Mutating a nanobody against a Prevotellaceae DUF4248 protein

A loop glutamate stands out on the DUF4248 domain-containing protein from Prevotellaceae: the starting nanobody meets it with both arginine and tyrosine side chains. Nearby lie an aromatic patch and the target's C-terminal tail. Every structure and outcome here is a prediction, with no measured affinity behind it.

Target sequence: MSIKNQSTTDAQTSPAMGRTELAQHYFPYIQPQNAWQKLRALLRDEPALAYLTTLRRRTFLPNEVNMIFQHLGRP

Starting nanobody: QVQLQESGGGLVQAGGSLRLSCAASGSTDGINYMGWYRQAPGKEREFVAGIGSDGNTNYADSVKGRFTISRDNDTVYLQMNSLKPEDTAVYYCAARVIYRGPDTEITRYWGQGTQVTVSS

This is the structural model for those sequences.
């Protein structure tokens, strides 16, 4: 039974996400602040992502979350 | 625990093409992302292109439309077309591995680099 379909193209939709929340997806078994510090170090070390460590807001937008996943790998 | 070997660099005239390869060996099961970076003399290393285990790709703006990254198992390729003198650099392959567990580790491994020189 083939159903041709509707949302065939959106492979990279991620929600906006708090920076500590995203960090905990990578590092789920340590304290949230420590998870953020580890993620921050990874972001700073990746040339395409380093600018994310200088943002004044504490939330990553959907495209920023997607960029993090693309460069670091999905959690 | 992961070794990366680049190949395919060389000298090419402006407008030409070159294909780089990067073969991963060792404990490759956990490779979550592979990519290419480059560093010209006197400049900082910059991201060029990358491909995730899900097949999604991304590119630096300076190479979009000219470079194509692809992956076949543990080998990643960079097809470089319409080369310009400003593409001259040492190109480095990199792989990221996530070691999941009670104390997750995310580690990046580098190749030794391959020289690409584009003459005008």
């Amino acid at each position: 039974m083939s159903i041709k379909n509707q949302s065939t193209t959106d492979a990279q939709t991620s929600p906006a996400m708090g920076r500590t929340e995203l960090a905990q997806h990578y590092f789920p078994y340590i304290q949230p602040q420590n998870a953020w510090q580890k993620l921050r170090a990874l972001l700073r070390d990746e040339p395409a992502l380093a600018y994310l460590t200088t943002l004044r807001r504490r939330t990553f937008l959907p495209n920023e979350v997607n960029m993090i996943f693309q460069h670091l790998g999905r959690p | 625990q992961v070794q990366l070997q680049e190949s395919g660099g060389g000298l090419v005239q402006a407008g030409g093409s070159l294909r780089l390869s990067c073969a991963a060996s060792g404990s490759t099961d956990g490779i979550n992302y592979m990519g290419w970076y480059r560093q010209a003399p006197g400049k900082e290393r910059e991201f060029v292109a990358g491909i995730g285990s899900d097949g999604n790709t991304n590119y630096a703006d300076s190479v979009k439309g000219r470079f194509t990254i692809s992956r076949d198992n543990d080998t990643v390729y960079l097809q470089m077309n319409s080369l310009k003198p400003e593409d001259t650099a040492v190109y480095y392959c990199a792989a990221r591995v996530i070691y999941r567990g009670p104390d997750t580790e995310i580690t990046r491994y580098w190749g030794q680099g391959t020289q690409v020189t584009v003459s005008s």

Numbering is sequential along each chain rather than following an antibody scheme. The glutamate is target E46, reached by binder Y37 in the framework and by R96 and R108 in CDR3. CDR3 also covers target Y26, F27 and L42, while CDR1 and CDR2 face the stretch from target Q70 to R74. All mutations are in the binder, and each mutant is made from, and compared with, the best design so far.

Mutant 1 is Y33L/R96Y/I98R/E105R. Y33 in CDR1 rests on target Q70 and H71. In CDR3, R96 pairs with target E46 and contacts H71 and L72, I98 lies against target Y26, and E105 has no steady partner. If the binder takes on these mutations, its engagement will likely be severely impaired. No reliable pose emerges, and the damage cannot be assigned to any one change.

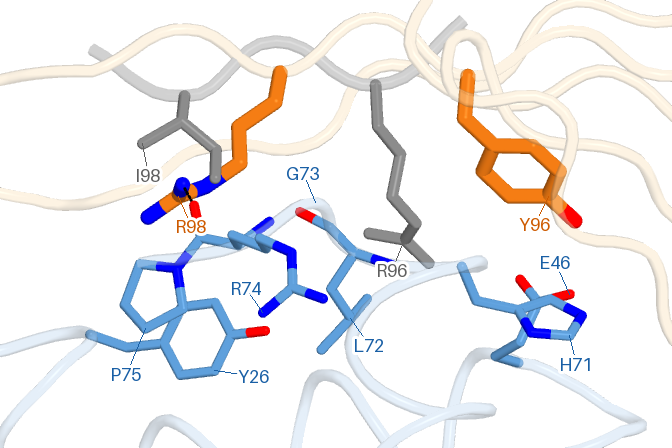
R96Y and I98R near target Y26, E46, H71 and L72, with old side chains gray, new ones orange and target residues blue. Throughout, dashed lines are the polar contacts of just the one model drawn; the text follows the consensus of the predictions, so the two can differ.

Mutant 2, Y33D/G101P, replaces the ring on target Q70 and H71 and a CDR3 glycine that grazes target Y29. The modelled complex appears far less stable than the starting one, and its arrangement is uncertain. Aspartate may be costly to bury, or proline may distort the loop.

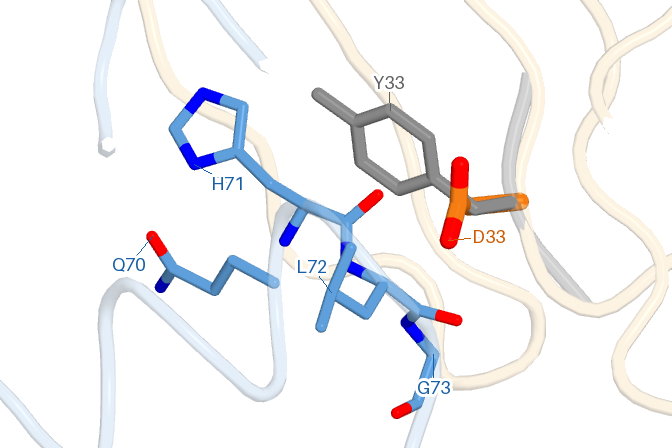
Y33D, laid onto the earlier pose, beside target Q70, H71, L72 and G73.

Mutant 3 is N32I/Y33L/I98N/P102M. N32 in CDR1 touches target G73 and hydrogen-bonds to the R74 backbone, Y33 and I98 cover target Q70, H71 and Y26, and P102 in CDR3 skims target Y29. Predicted affinity goes down, with no dependable pose. Isoleucine cannot make the side-chain hydrogen bond and asparagine is a polar partner for a ring, so either could contribute.

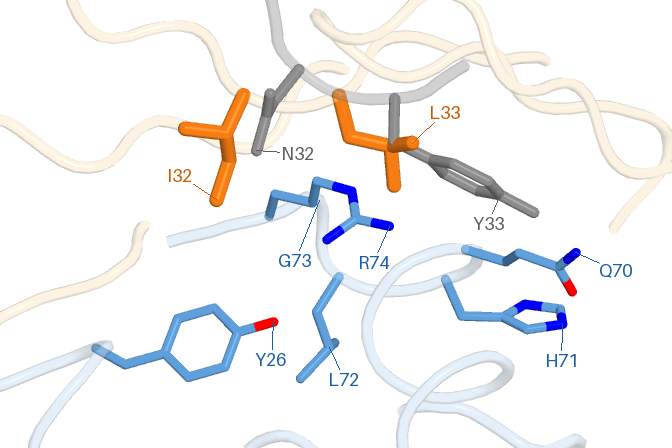
N32I and Y33L near target Q70 to R74.

Mutant 4 is R96Y alone. The arginine forms a salt bridge with target E46, hydrogen-bonds to the H71 backbone and leans on L72. In the prediction, this mutant seems to bind far less strongly than the starting design and finds no convincing placement. With these neighbours, tyrosine apparently cannot make up for the arginine's charge and reach.

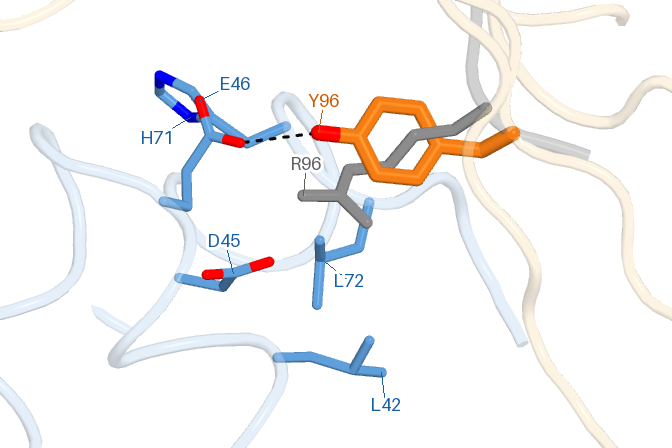
R96Y among target L42, D45, E46, H71 and L72.

Mutant 5, N56T, changes a CDR2 residue that only brushes target Q70. The binding outlook is likely neutral. Threonine settles against Q70 while binder Y37 loses touch with target P47, perhaps an even trade. The starting design remains the best so far.

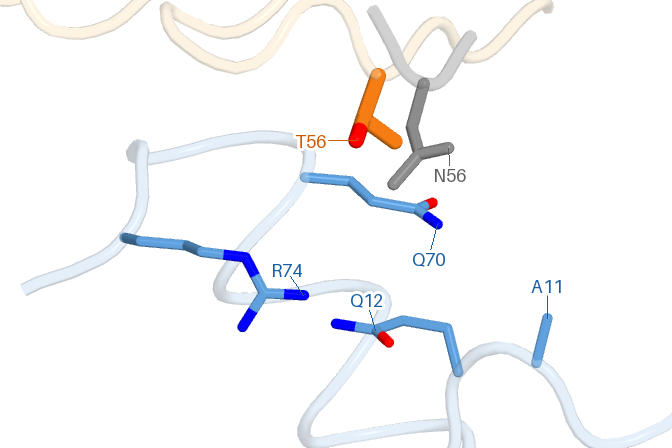
N56T near target Q70 and R74.

Mutant 6, R108Y, replaces the CDR3 arginine that forms salt bridges with target D45 and E46 and hydrogen-bonds to the D45 backbone. With this mutation, engagement will likely be severely impaired. The complex has no trustworthy pose, probably because a neutral ring cannot balance the adjacent acids.

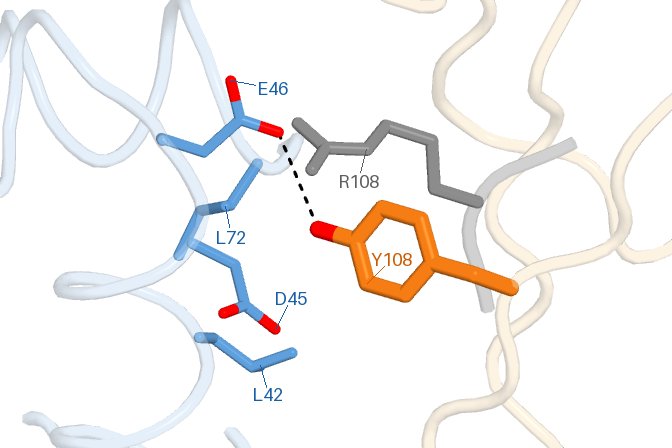
R108Y beside target L42, D45, E46 and L72.

Mutant 7 is N56T/R96Y/I98M/I106L. N56 is barely engaged, R96 links target E46, H71 and L72, I98 touches target Y26, and I106 in CDR3 sits on target Y26, F27 and L42. The modelled complex appears more stable, and this becomes the best design so far. The pose shifts: Y96 hydrogen-bonds to E46 and rests on L72, and M98 spans Y26 and target P75. L106 contacts Y26, F27 and L72, with a backbone-to-backbone hydrogen bond to Y26. Binder Y33 gains contacts along the target's tail, while T56 has no steady partner. Since R96Y fares badly alone, its companions presumably allow a fit that suits the ring.

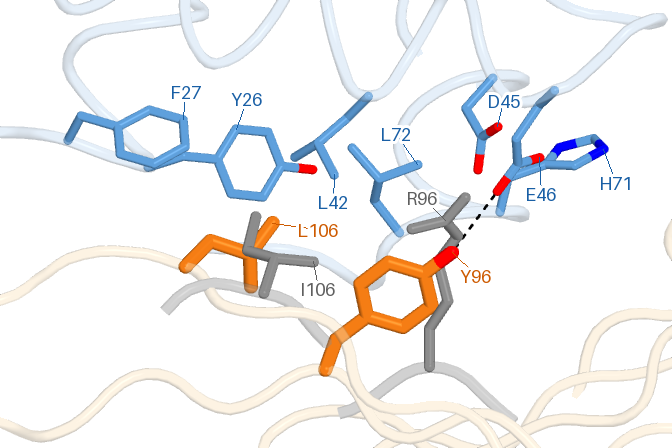
I106L and R96Y among target Y26, F27, L42, E46, H71 and L72.

Mutant 8 is M34V/P102Y. M34 in CDR1 has no steady target contact, and P102 is at the fringe of target Y29. Predicted affinity goes up, and both mutations are carried forward. Neither new side chain engages the target any further, so direct contacts do not explain the gain. The loops may settle differently: binder N32 gains a hydrogen bond to the target L72 backbone and regains G73, and binder Y37 returns to target P47, although some other contacts lapse.

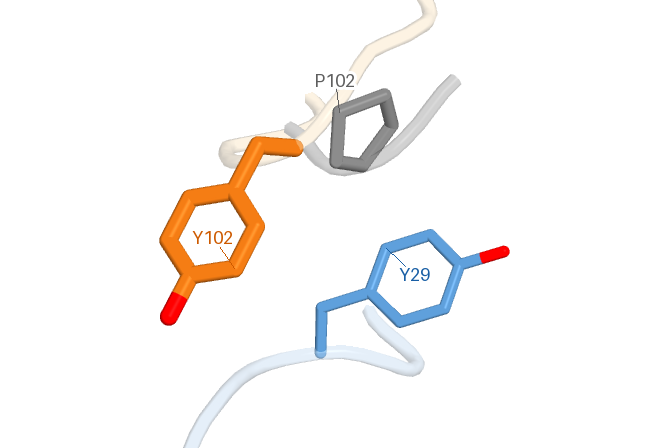
P102Y next to target Y29.

Mutant 9 is R100V/R108Y. R100 in CDR3 now only grazes target P75, while R108 holds target D45 and E46. The prediction suggests far weaker binding than for the best design so far, with no credible pose. R108Y is a sufficient suspect, given mutant 6, so little can be learned about V100.

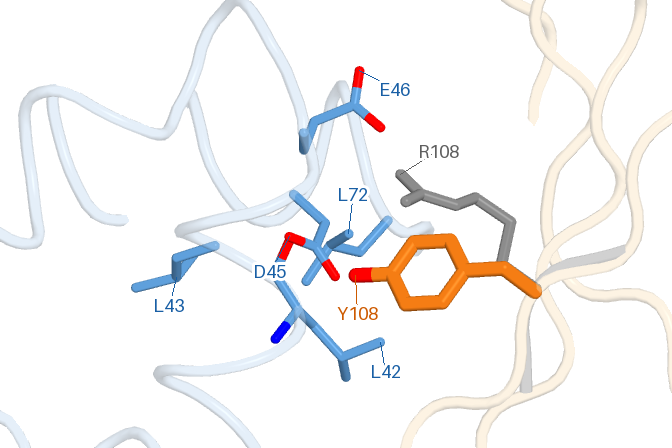
R108Y, laid onto the earlier pose, near target L42, D45 and E46.

Mutant 10 is Y33V. The tyrosine by now lies along target Q70 to G73 and hydrogen-bonds to the Q70 backbone. The binding outlook is likely positive, making this the best design so far. Valine keeps only L72 and G73, but binder Y96 gains contact with target H71. A compact side chain may let its neighbours sit closer, which would explain how a smaller contact patch can serve better.

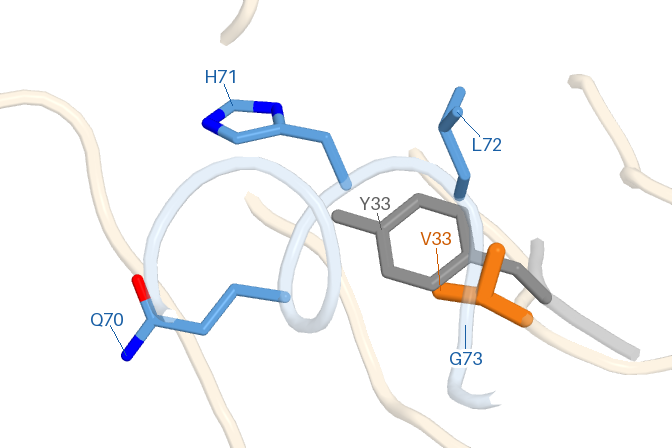
Y33V against target Q70, H71, L72 and G73.

Mutant 11 is N58Y/L106F. N58 in CDR2 touches target Q70 and hydrogen-bonds to H71, while L106 nestles among target Y26, F27, L42 and L72. If the binder takes on both rings, engagement will likely be impaired. Y58 meets target F69 and Q70 but lacks the H71 bond, and F106 loses L72. The pose shifts, and binder Y37 leaves target E46 and P47 for H71. The added bulk may push the binder out of register.

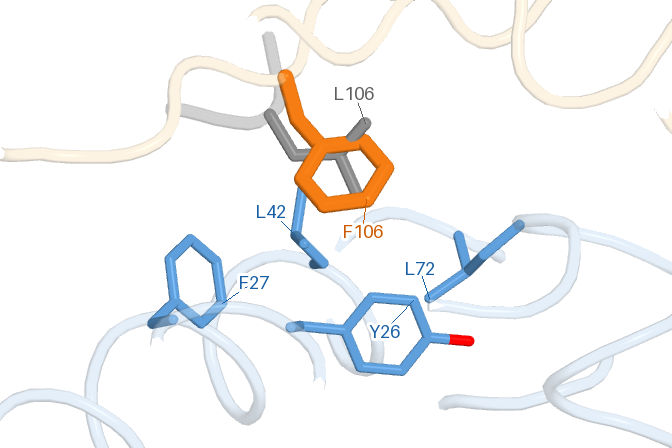
L106F among target Y26, F27, L42 and L72.

Mutant 12, R100Q, changes an arginine that now hydrogen-bonds to the backbone of target P75. The modelled complex appears less stable than the best design so far. Glutamine makes no steady contact. P75 ends the target chain, and a long, positive side chain plausibly suits that terminus better than a shorter, neutral one.

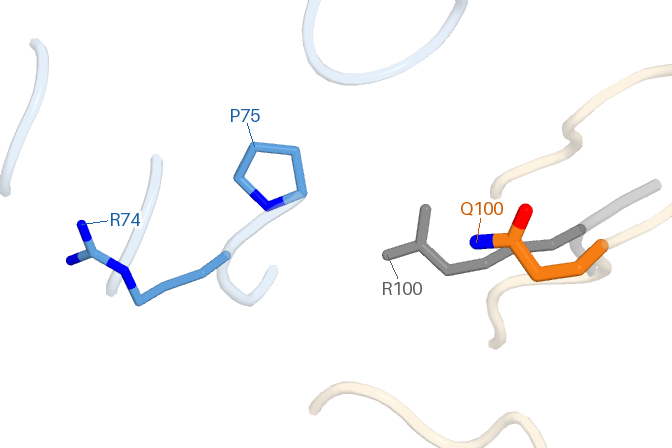
R100Q near target R74 and P75.

Mutant 13 is V33R/V34M/E105T/L106I. V33 touches target L72 and G73, V34 has no steady partner, E105 now forms a salt bridge with target K38, and L106 fills the hydrophobic patch. Predicted affinity goes down. R33 reaches target Q70 and H71, but neither it nor I106 touches L72, and T105 loses K38. Binder N32 and N58 also lose hydrogen bonds to target R74 and H71. These losses seem to outweigh new contacts from binder R100 and Y102.

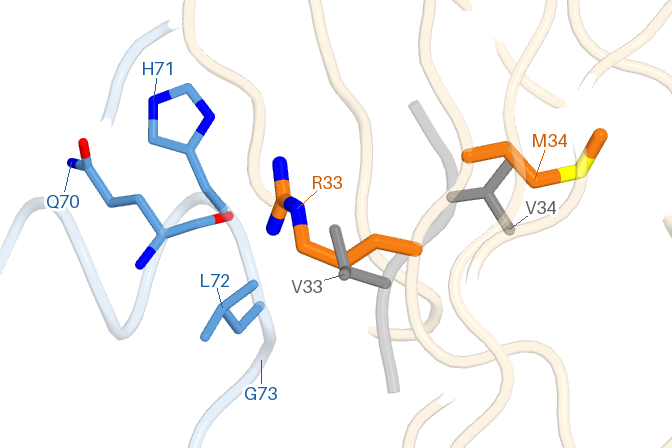
V33R and V34M near target Q70 to G73.

Mutant 14 is D54Y/N58T/R100I/G101S. D54 in CDR2 and G101 lightly touch target R74 and Y29, respectively, while N58 and R100 hydrogen-bond to target H71 and P75. This mutant is predicted to bind far less strongly than the best design so far, and its placement is unresolved. Disturbing both hydrogen bonds is a possible cause.

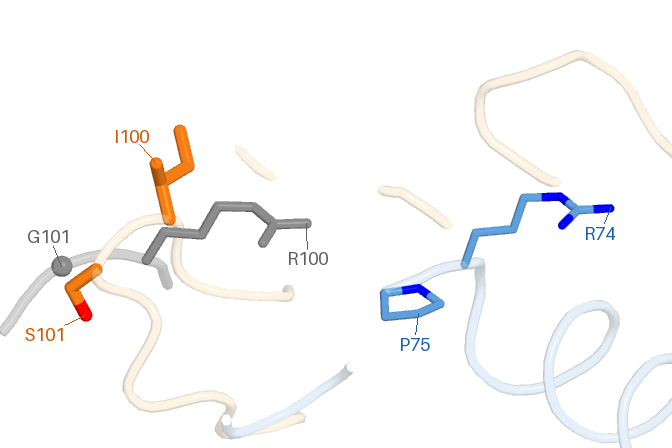
R100I and G101S, laid onto the earlier pose, near target R74 and P75.

Mutant 15 is N32Y/Y96N/T104M/E105V. N32 bonds to the backbone of target L72 and R74, Y96 bridges target E46, H71 and L72, T104 in CDR3 skirts the aromatic patch, and E105 pairs with target K38. The binding outlook is likely strongly negative. No reliable pose remains, perhaps because several polar links are disrupted along with the central ring.

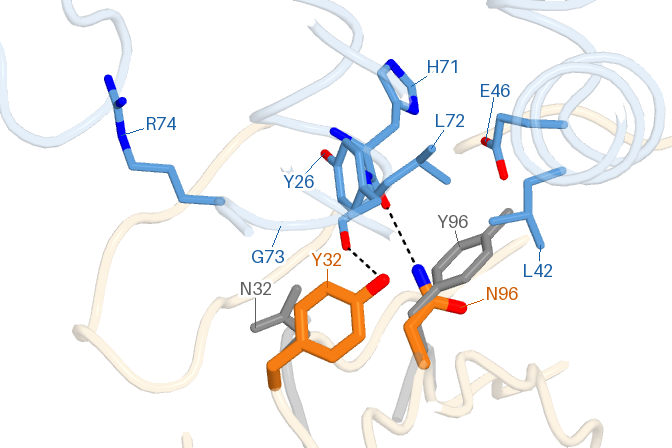
N32Y and Y96N near target E46, H71, L72 and R74.

Mutant 16, N32Y/N58Y/E105Q/R108K, alters the binder's partners for the target's tail backbone, H71, K38 and the D45 and E46 pair, respectively. With these mutations, engagement will likely be severely impaired, and the pose is uncertain. Lysine keeps the charge but lacks arginine's broad hydrogen-bonding head, although the other changes could equally be responsible.

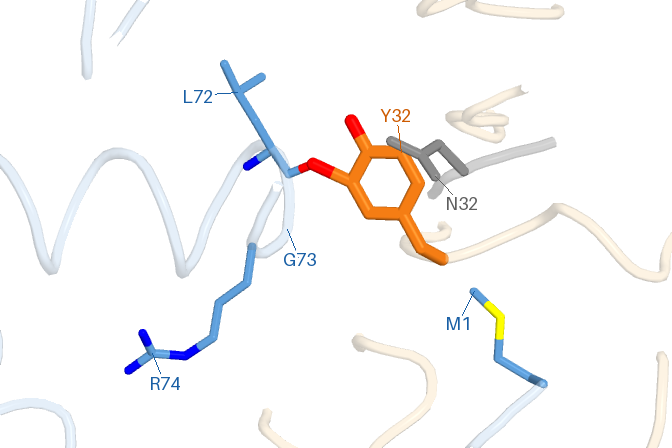
N32Y beside target L72, G73 and R74.

Mutant 17, V33R/L106I, changes two residues that both touch target L72. The modelled complex appears less stable than the best design so far. R33 turns to target Q70 and H71, I106 keeps Y26, F27 and L42, and both lose L72. Binder N32 lets go of target G73 and R74, and Y96 of H71. The resemblance to mutant 13 suggests that this pair is enough to loosen the grip on the tail.

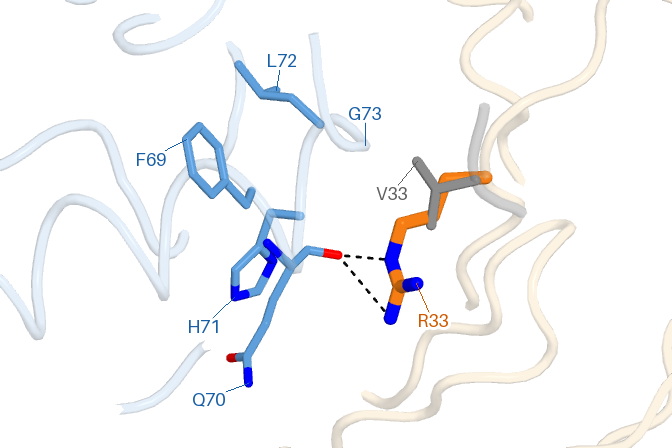
V33R near target F69 to G73.

Mutant 18 is V33L/M98R/E105Y/L106I. V33 and L106 flank target L72, M98 lies on target Y26 and P75, and E105 pairs with target K38. Predicted affinity drops sharply, without a dependable pose. Adding charge against nonpolar surfaces while removing a salt bridge may be to blame.

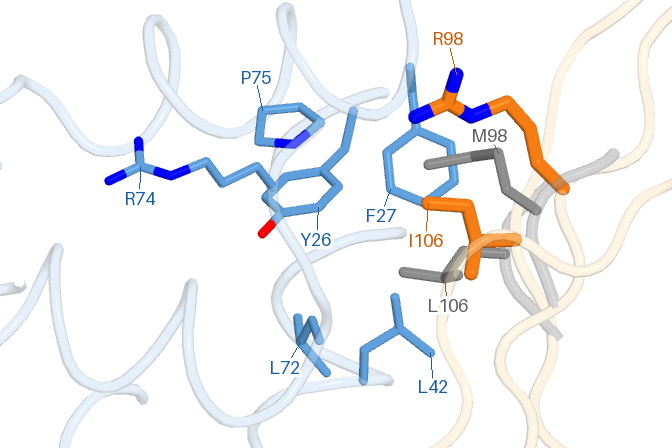
L106I and M98R among target Y26, F27, L42, L72 and P75.

Mutant 19 is Y96F/G101A/L106V/R108K. Y96 and R108 both engage target E46, G101 grazes target Y29, and L106 covers the hydrophobic patch. The prediction points to far weaker binding than for the best design so far, with no convincing pose. Each change is conservative, but phenylalanine lacks the hydroxyl for E46 and valine has less reach, so small losses may add up.

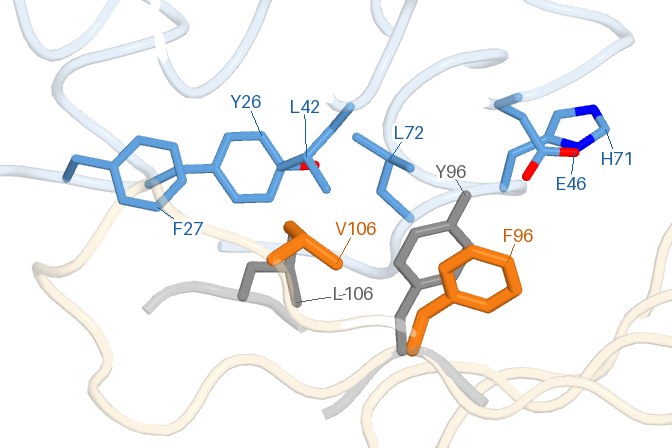
Y96F and L106V, laid onto the earlier pose, among target Y26, F27, L42, E46 and L72.

The best design overall is mutant 10, which carries Y33V/M34V/N56T/R96Y/I98M/P102Y/I106L. It is predicted to bind far better than the starting nanobody, with a confidently modelled interface.

Final nanobody: QVQLQESGGGLVQAGGSLRLSCAASGSTDGINVVGWYRQAPGKEREFVAGIGSDGTTNYADSVKGRFTISRDNDTVYLQMNSLKPEDTAVYYCAAYVMYRGYDTELTRYWGQGTQVTVSS

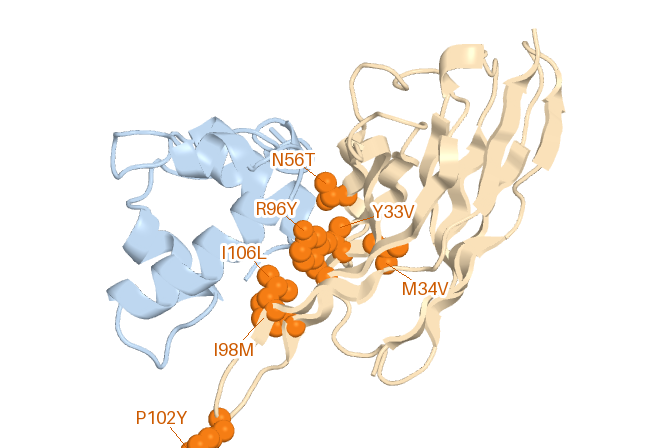
The whole final complex, with the target pale blue, the binder pale orange and side chains that differ from the start as orange spheres.

For this target, the predictions favor a fitted hydrophobic centre ringed by polar links. The centre uses binder L106 on target Y26, F27, L42 and L72, flexible M98 on Y26 and P75, and compact V33 on L72 and G73. Binder Y96 joins this centre to target E46, but is favored only in the company it arrives with in mutant 7. Framework Y37 and F47 add support at target E46 and H71.

Around the edge, the predictions favor arginine at binder position 108 for target D45 and E46, and at 100 for the terminal P75. Asparagines at binder 32 and 58 hydrogen-bond to the target's tail backbone and H71, and binder E105 pairs with target K38. Single mutations directly support valine at 33 and both arginines, while the other preferences rest on contacts and combined changes. The changes to avoid are those that remove either arginine's charge, break the polar links, or reshape binder positions 33 and 106 so that they lose target L72.